A tyrosine on a helix, close to a methionine on a neighboring strand, marked this site on the 8-oxo-dGTP diphosphatase from Eubacteriales. Around them lay hydrophobic side chains, glutamates and arginines. The starting point was a 76-residue minibinder. Every structure here was computed, and every effect came from comparing predicted interfaces, with nothing measured.

Target sequence: MIEVTAAIIRQNGKILICQRPADKNCGLLWEFPGGKIEVGESGEQCVIRECYEELGIMLRVECELTDVVYKYPDRTVHIYFYLCEIVSGVPKNKEHNAIAWITPNELRQYKFCPADAKMLKMLLEESDSILFK

Starting binder: SFLSSNFSEEDRELIERMFEFFNEYMAKMKGRDGEELKEEFQEMIEEVRSQSPYVAYYMEIMLDMMERMVRRRRRR

Modelled complex:
């Protein structure tokens, strides 16, 4: 089982989302930034590192929101979703087809990777408690 | 400001400056070995630790990212 992190990056009532490159699995679908946990790395360290690499920012991790086990035909992934804020830098699109700041009401306008379904439901149903605590 | 999600103003200013230095060191590492740059960054962590252990924690994460990049270069 592959262990993966994803960041729910909040700012001014919005969430940062990223569109996967066309040539990748789930190409052109949207996702939350993150990646595979490396040896000797915690989930918090991983999500901070991955978002630095992908976006050029430094994150603070506030808490884990949820986790999901998702089965693809060729692998099973365990995804940890962390609530984060930016403490330094401005997001730059370094690795994705596109990035966007969106409100929860705009989430339905985007097609997401299927593994993100649980986190999306939480954002649609509990946005105030997640984004404005 | 948002109390539960924010550093102190002093911590935020410090981490902003340290992130700027970190980015300078990462840029220099593309054309160099990087060991001397890592040592310099480690010395800054120790100075910052006495001012803010919280900011020093984030600088240790920055150092770990720098070390992972060096390991990738050596394997090429």
């Amino acid at each position: 089982m592959i262990e993966v992190t994803a960041a729910i990056i909040r700012q001014n009532g919005k969430i940062l989302i990223c569109q996967r490159p066309a040539d990748k699995n789930c190409g052109l679908l949207w996702e939350f930034p993150g990646g595979k946990i490396e040896v000797g790395e915690s989930g918090e360290q991983c999500v901070i590192r991955e978002c630095y690499e992908e976006l050029g920012i430094m994150l603070r991790v506030e808490c884990e929101l949820t986790d999901v086990v998702y089965k693809y035909p060729d692998r099973t992934v365990h995804i940890y979703f962390y609530l984060c804020e930016i403490v330094s830098g401005v997001p730059k699109n370094k690795e994705h087809n596109a990035i966007a700041w969106i409100t929860p009401n705009e989430l339905r306008q985007y097609k997401f990777c299927p593994a993100d379904a649980k986190m999306l439901k939480m954002l649609l149903e509990e946005s105030d408690s997640i984004l404005f605590k | 400001s948002f109390l539960s999600s924010n550093f102190s103003e002093e911590d935020r200013e410090l981490i902003e400056r340290m992130f700027e230095f970190f980015n300078e060191y990462m840029a220099k590492m593309k054309g160099r070995d990087g060991e001397e740059l890592k040592e310099e960054f480690q010395e800054m962590i120790e100075e910052v630790r006495s001012q803010s252990p919280y900011v020093a924690y984030y600088m240790e994460i920055m150092l770990d990212m720098m070390e992972r990049m060096v390991r990738r270069r050596r394997r090429r």

That tyrosine, the target's Tyr52, met Phe19, Phe22 and Asn23 from the binder's first helix. The binder's third helix ran across the target's Met58 and Ile48 toward Glu38, Glu41 and Glu53. This binder served as the current lead until a design surpassed it.

Under F7L, F22L and R68M, the interface was predicted to become much weaker. Both leucines reached less than the rings they replaced: Leu7 left the target's Arg60 and only grazed Val87, while Leu22 lost Tyr52. Methionine at 68 still lay against the target's Glu41 and Arg49 but could not keep the salt bridges to Glu38 and Glu41. Any of these losses could have mattered.

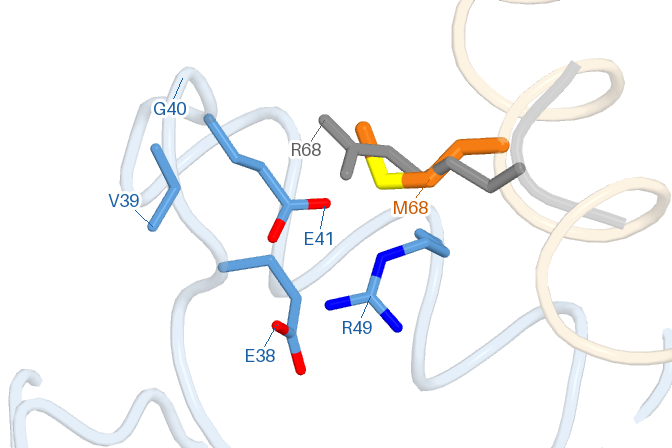
R68M near the target's Glu38, Glu41 and Arg49, with the old side chain gray, the new one orange and target residues blue. Dashes in these pictures mark polar contacts in a single prediction; the text follows the consensus of the predictions, so the two can differ.

The design with L3V and I61T was predicted to bind less tightly than the current lead. Val3 brushed the target's Arg60 and Val61, where leucine had made no lasting contact. Thr61 kept the target's Ile48 but lost Gln45, suggesting that a smaller, polar side chain covered this helix less well.

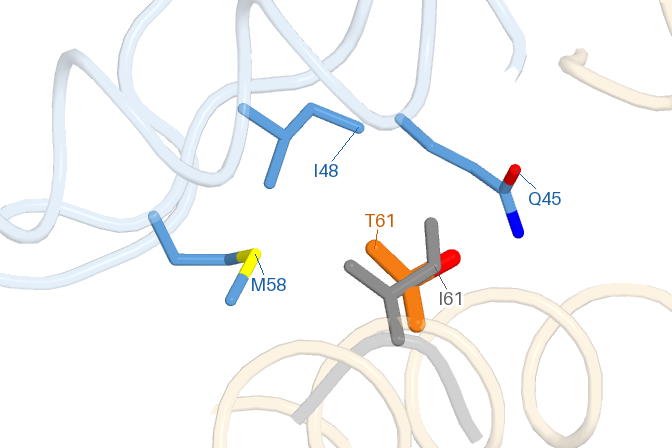
I61T beside the target's Gln45, Ile48 and Met58.

The F2E, M26I and Y57N variant lost predicted affinity. Binder position 2 stayed clear of the target, and position 26 still only skimmed Tyr52. The clearest change was at 57, where the shorter asparagine gave up tyrosine's hydrogen bond to the target's Glu44, though its share of the decline was not isolated.

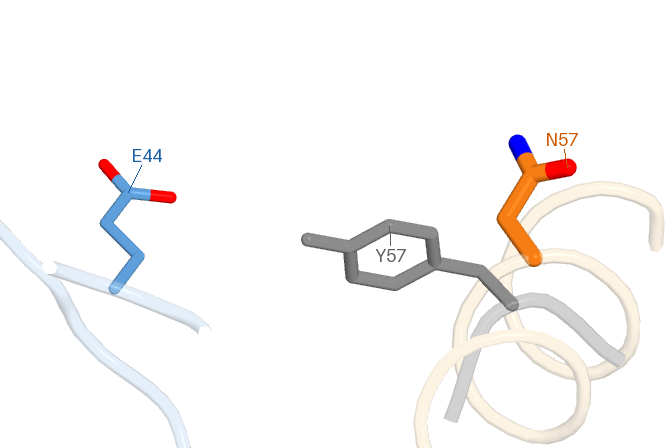
Y57N and the target's Glu44.

Set against the current lead, the F2Q and R72K design was about equal in modelled binding. Gln2, like phenylalanine, found no partner. Lys72 kept the salt bridge to the target's Glu38 and shed both the bridge to Glu53 and an unfavorable approach to Arg49, changes that may have cancelled. Neither swap was kept.

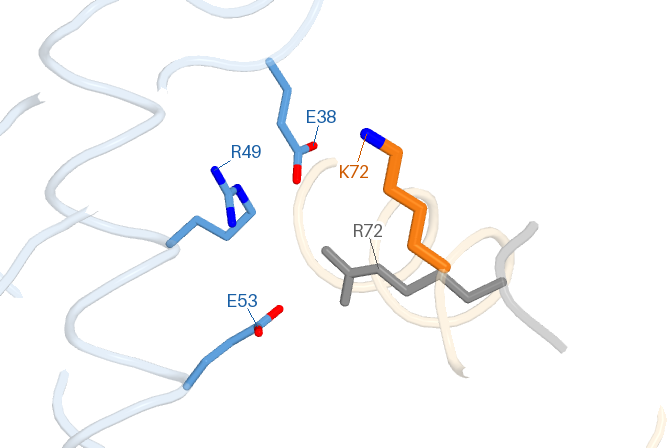
R72K with the target's Glu38, Arg49 and Glu53.

With F7Y, F19Q and M65I, the variant bound more weakly than the current lead in the prediction. Tyr7 preserved the old contacts, and Ile65 added the target's Ile48. Gln19 hydrogen-bonded to the target's Ser88 and the Gly89 backbone but let go of Tyr52 and Ile57. Polar bonds may have been poor payment for a ring's hydrophobic coverage.

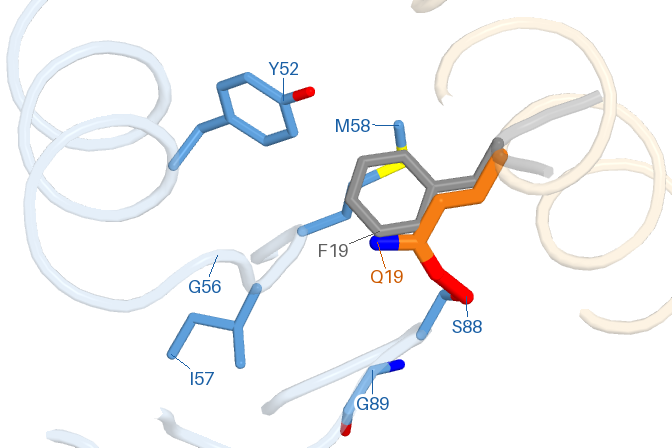
F19Q among the target's Tyr52, Ile57, Met58, Ser88 and Gly89.

For S4G, S5V and D64Y, computed affinity increased. The binder's N-terminal loop engaged the target's strand, with Gly4 forming a backbone-to-backbone hydrogen bond to Glu62 and the Val5 backbone bonding to Arg60. Asp64 had placed a negative charge near the target's Glu41, whereas tyrosine rested against that glutamate and hydrogen-bonded to it. The binder's Arg68 meanwhile traded Glu41 for Glu53. Loop anchoring and relief of repulsion were both plausible causes, and all three swaps entered the current lead.

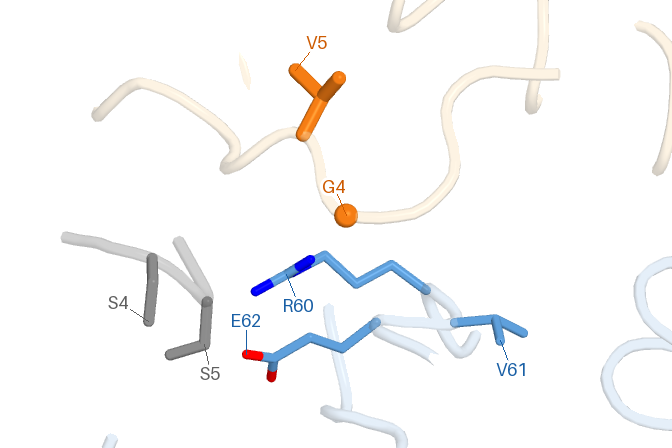
S4G and S5V along the target's Arg60, Val61 and Glu62, with the old binder laid onto the new pose.

Under S1V, R12L and I15T, the modelled interface weakened. Val1 lost serine's hydrogen bond to the target's Glu44. Leu12 removed a repulsion with the target's Arg60 but also the salt bridge to Glu85, and Thr15 offered Val87 a more polar neighbor. The binder's Gly4 also lost its backbone bond, so the cause could have been spread widely.

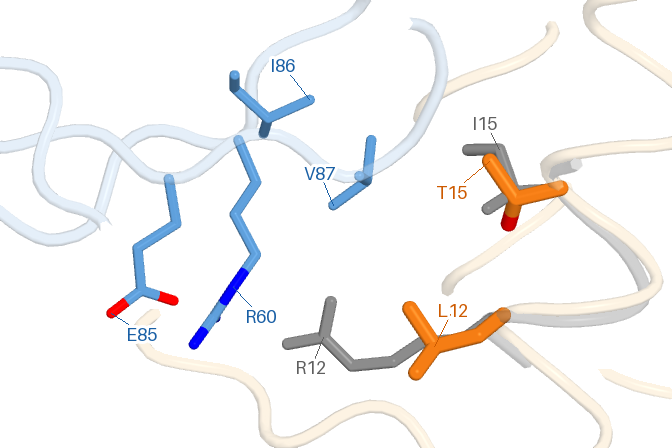
R12L and I15T near the target's Arg60, Glu85 and Val87.

The G4H, R12H and Y57N design was expected to bind about as tightly as the current lead, and was not adopted. His4 lay against the target's Glu62 and bonded to its backbone. His12 gave up the target's Glu85 and Asn57 gave up Glu44, while the binder's Glu16 and Tyr58 found hydrogen bonds to Ser88 and the Leu59 backbone. Those gains may have compensated, but neither lost interaction appeared indispensable.

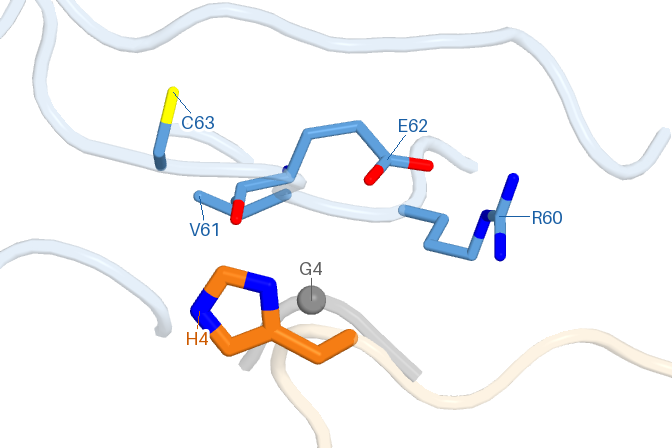
G4H beside the target's Arg60, Val61, Glu62 and Cys63.

The G4A, F19L and R68K variant suffered a large loss of predicted affinity. Ala4 lost the backbone bond to the target's Glu62. Leu19, like glutamine before it, held the target's Met58 and Ser88 but missed Tyr52 and Ile57, hinting that hydrophobicity without the ring's breadth was insufficient. Lys68 bridged to the target's Glu38 but no longer to Glu53.

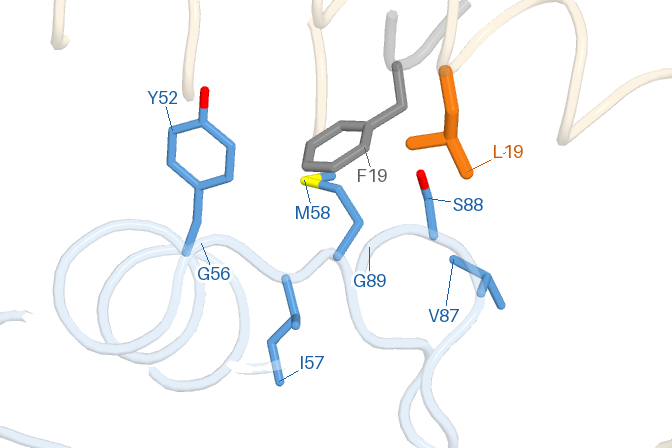
F19L with the target's Tyr52, Ile57, Met58 and Ser88.

Compared with the current lead, the G4K and R73H design showed superior predicted binding. Neither new side chain held onto the target, and the backbone bond at position 4 disappeared, so their own contacts did not explain the gain. However, the binder's previously idle Phe2 now settled against the target's Glu44, Val61 and Cys63. A rearranged loop may have let that ring cover new surface. Both swaps were carried into the current lead.

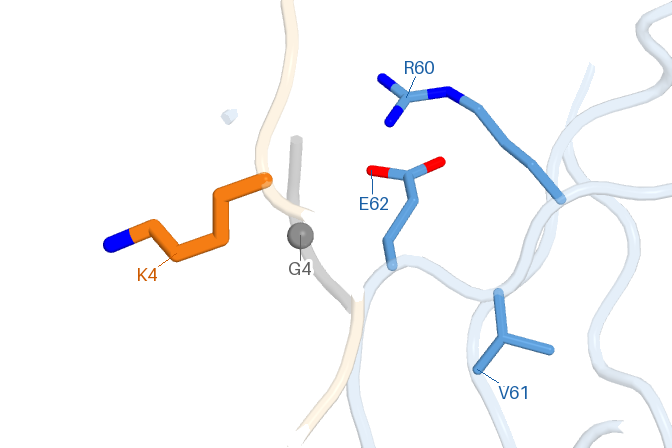
G4K near the target's Arg60, Val61 and Glu62.

With L3V, F19H and Y57F, modelled binding was weaker than the current lead's. Val3 reached the target's Val61. His19 kept most of phenylalanine's neighbors and added hydrogen bonds to the target's Ser88 and the Gly56 backbone, but it put a polar ring on a largely hydrophobic patch. Phe57 spread over the target's Glu44, Gln45 and Ile48, without the hydroxyl that had bonded to Glu44.

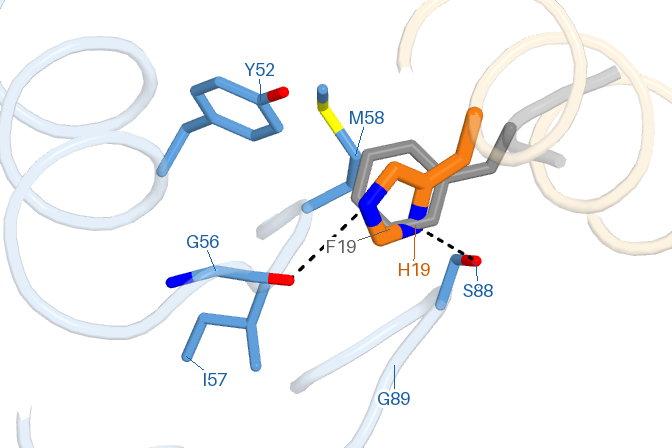
F19H among the target's Tyr52, Gly56, Ile57, Met58 and Ser88.

For F19H with I61T, computed affinity decreased sharply. His19 bonded to the target's Ser88 but this time lost Tyr52 and Ile57. Thr61 kept the target's Ile48 and gained Gln45 while leaving Glu44 and Met58. Both swaps thus reduced hydrophobic cover around Met58, a possible reason for the steep fall, and the binder's Phe2 also lost contacts.

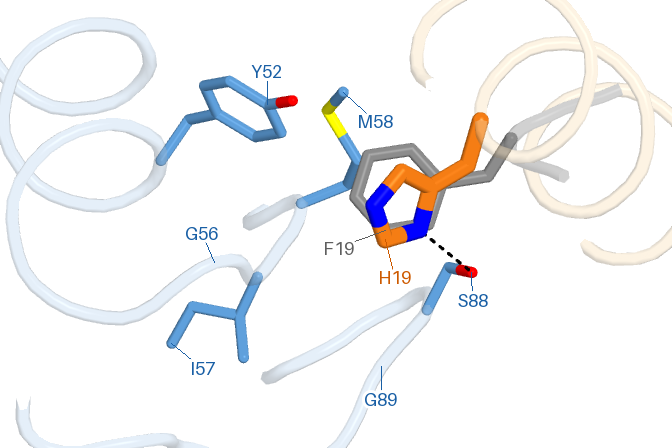
F19H with the target's Tyr52, Ile57, Met58 and Ser88.

Under L3V and Y57F alone, the interface was predicted to weaken, so this pair was unfavorable even with Phe19 intact. Val3 only brushed the target's Glu62 and Cys63, and Phe57 again exchanged the Glu44 hydrogen bond for wider contact. The binder's Phe2 slipped from the target's Glu44, Val61 and Tyr82. Since an earlier design had tolerated losing that bond, the disturbed loop was at least as plausible a cause.

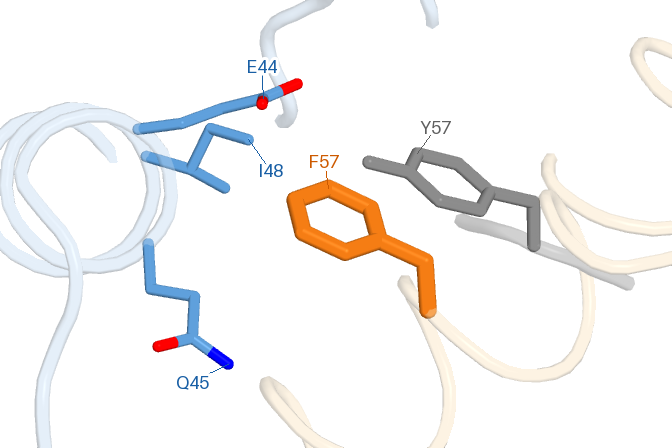
Y57F against the target's Glu44, Gln45 and Ile48.

The design carrying F2N, K4G and F19H was predicted to bind less tightly than the current lead. Asn2 abandoned the ring's whole patch on the target, including Val61, Cys63 and Tyr82. Restoring Gly4 did not bring back its bond to the target's Glu62. His19 bonded to the target's Ser88 and the Gly56 backbone but was again parted from Tyr52 and Ile57.

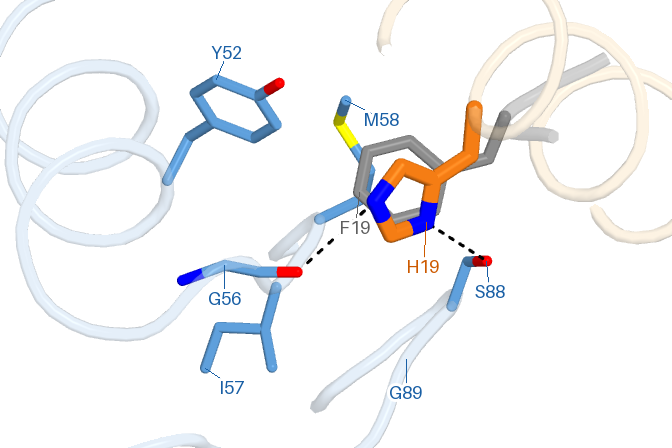
F19H near the target's Gly56, Met58 and Ser88.

The F2N and F19H variant, which retained Lys4, also lost predicted affinity. Asn2 stayed detached, and His19 held only the target's Met58 and Ser88. With either lysine or glycine at binder position 4, replacing both phenylalanines was unfavorable, though the cost could not be divided between them.

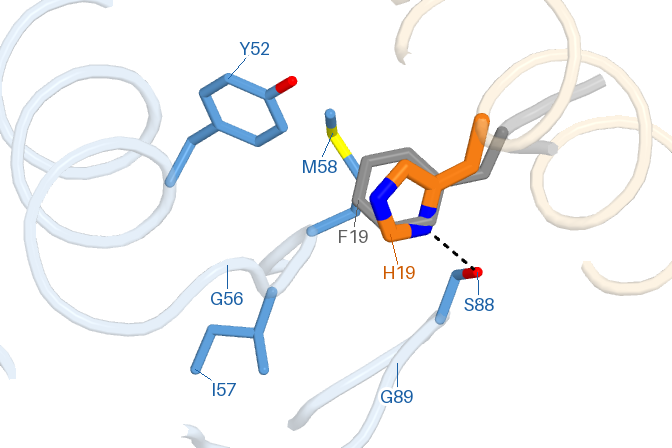
F19H beside the target's Met58, Ser88 and Gly89.

Set against the current lead, the F2Y, Y58L and R68A design had inferior modelled binding. Tyr2 did not occupy phenylalanine's patch, perhaps because its hydroxyl fitted poorly or the loop moved. Leu58 kept the target's Met58 but lost Arg60, and Ala68 could form no salt bridge to the target's Glu38 or Glu53.

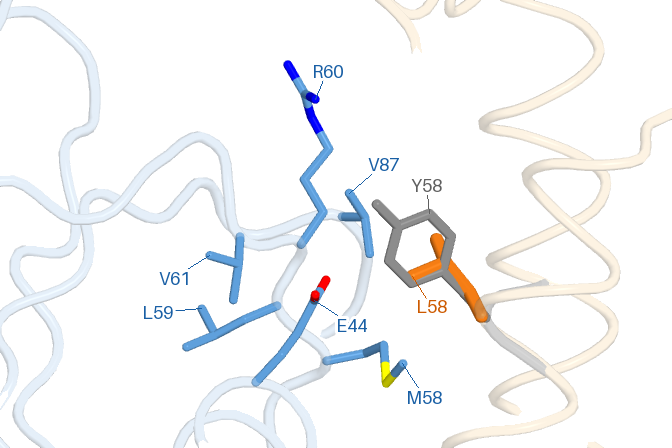
Y58L near the target's Met58, Leu59 and Arg60.

The best design overall carried S4K, S5V, D64Y and R73H. It was predicted to bind far better than the starting binder, with a confidently modelled interface.

Final binder: SFLKVNFSEEDRELIERMFEFFNEYMAKMKGRDGEELKEEFQEMIEEVRSQSPYVAYYMEIMLYMMERMVRRHRRR

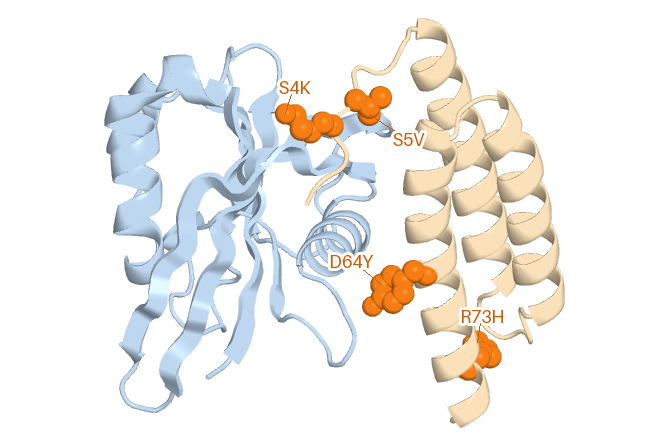
The whole final complex, with the target pale blue, the binder pale orange and the side chains that differ from the start as orange spheres.

Because swaps always came in groups, the preferences at single positions remained inferences. The predictions favored a hydrophobic center: binder Phe19 spanning the target's Tyr52, Ile57 and Met58, Phe22 and Asn23 attending Tyr52, and Tyr58, Ile61, Met62 and Met65 covering the surface from Arg60 across Met58 and Ile48 to Tyr52. Every design with a smaller or more polar residue at binder position 19 or 61 fell behind, even when it gained hydrogen bonds.

At the charged end, the predictions favored a neutral hydrogen-bond donor such as Tyr64 beside the target's Glu41, and Arg68 reaching Glu38 and Glu53. At the other, they favored a loop that set Phe2 against the target's Val61, Cys63 and Tyr82, with Phe7 and Ile15 on Val87. The binder's Arg12, Tyr57 and Arg72 looked more negotiable. On these predictions, the things to avoid were an acid facing Glu41, the loss of arginine at 68, a displaced Phe2, and polar contacts bought at the expense of hydrophobic cover.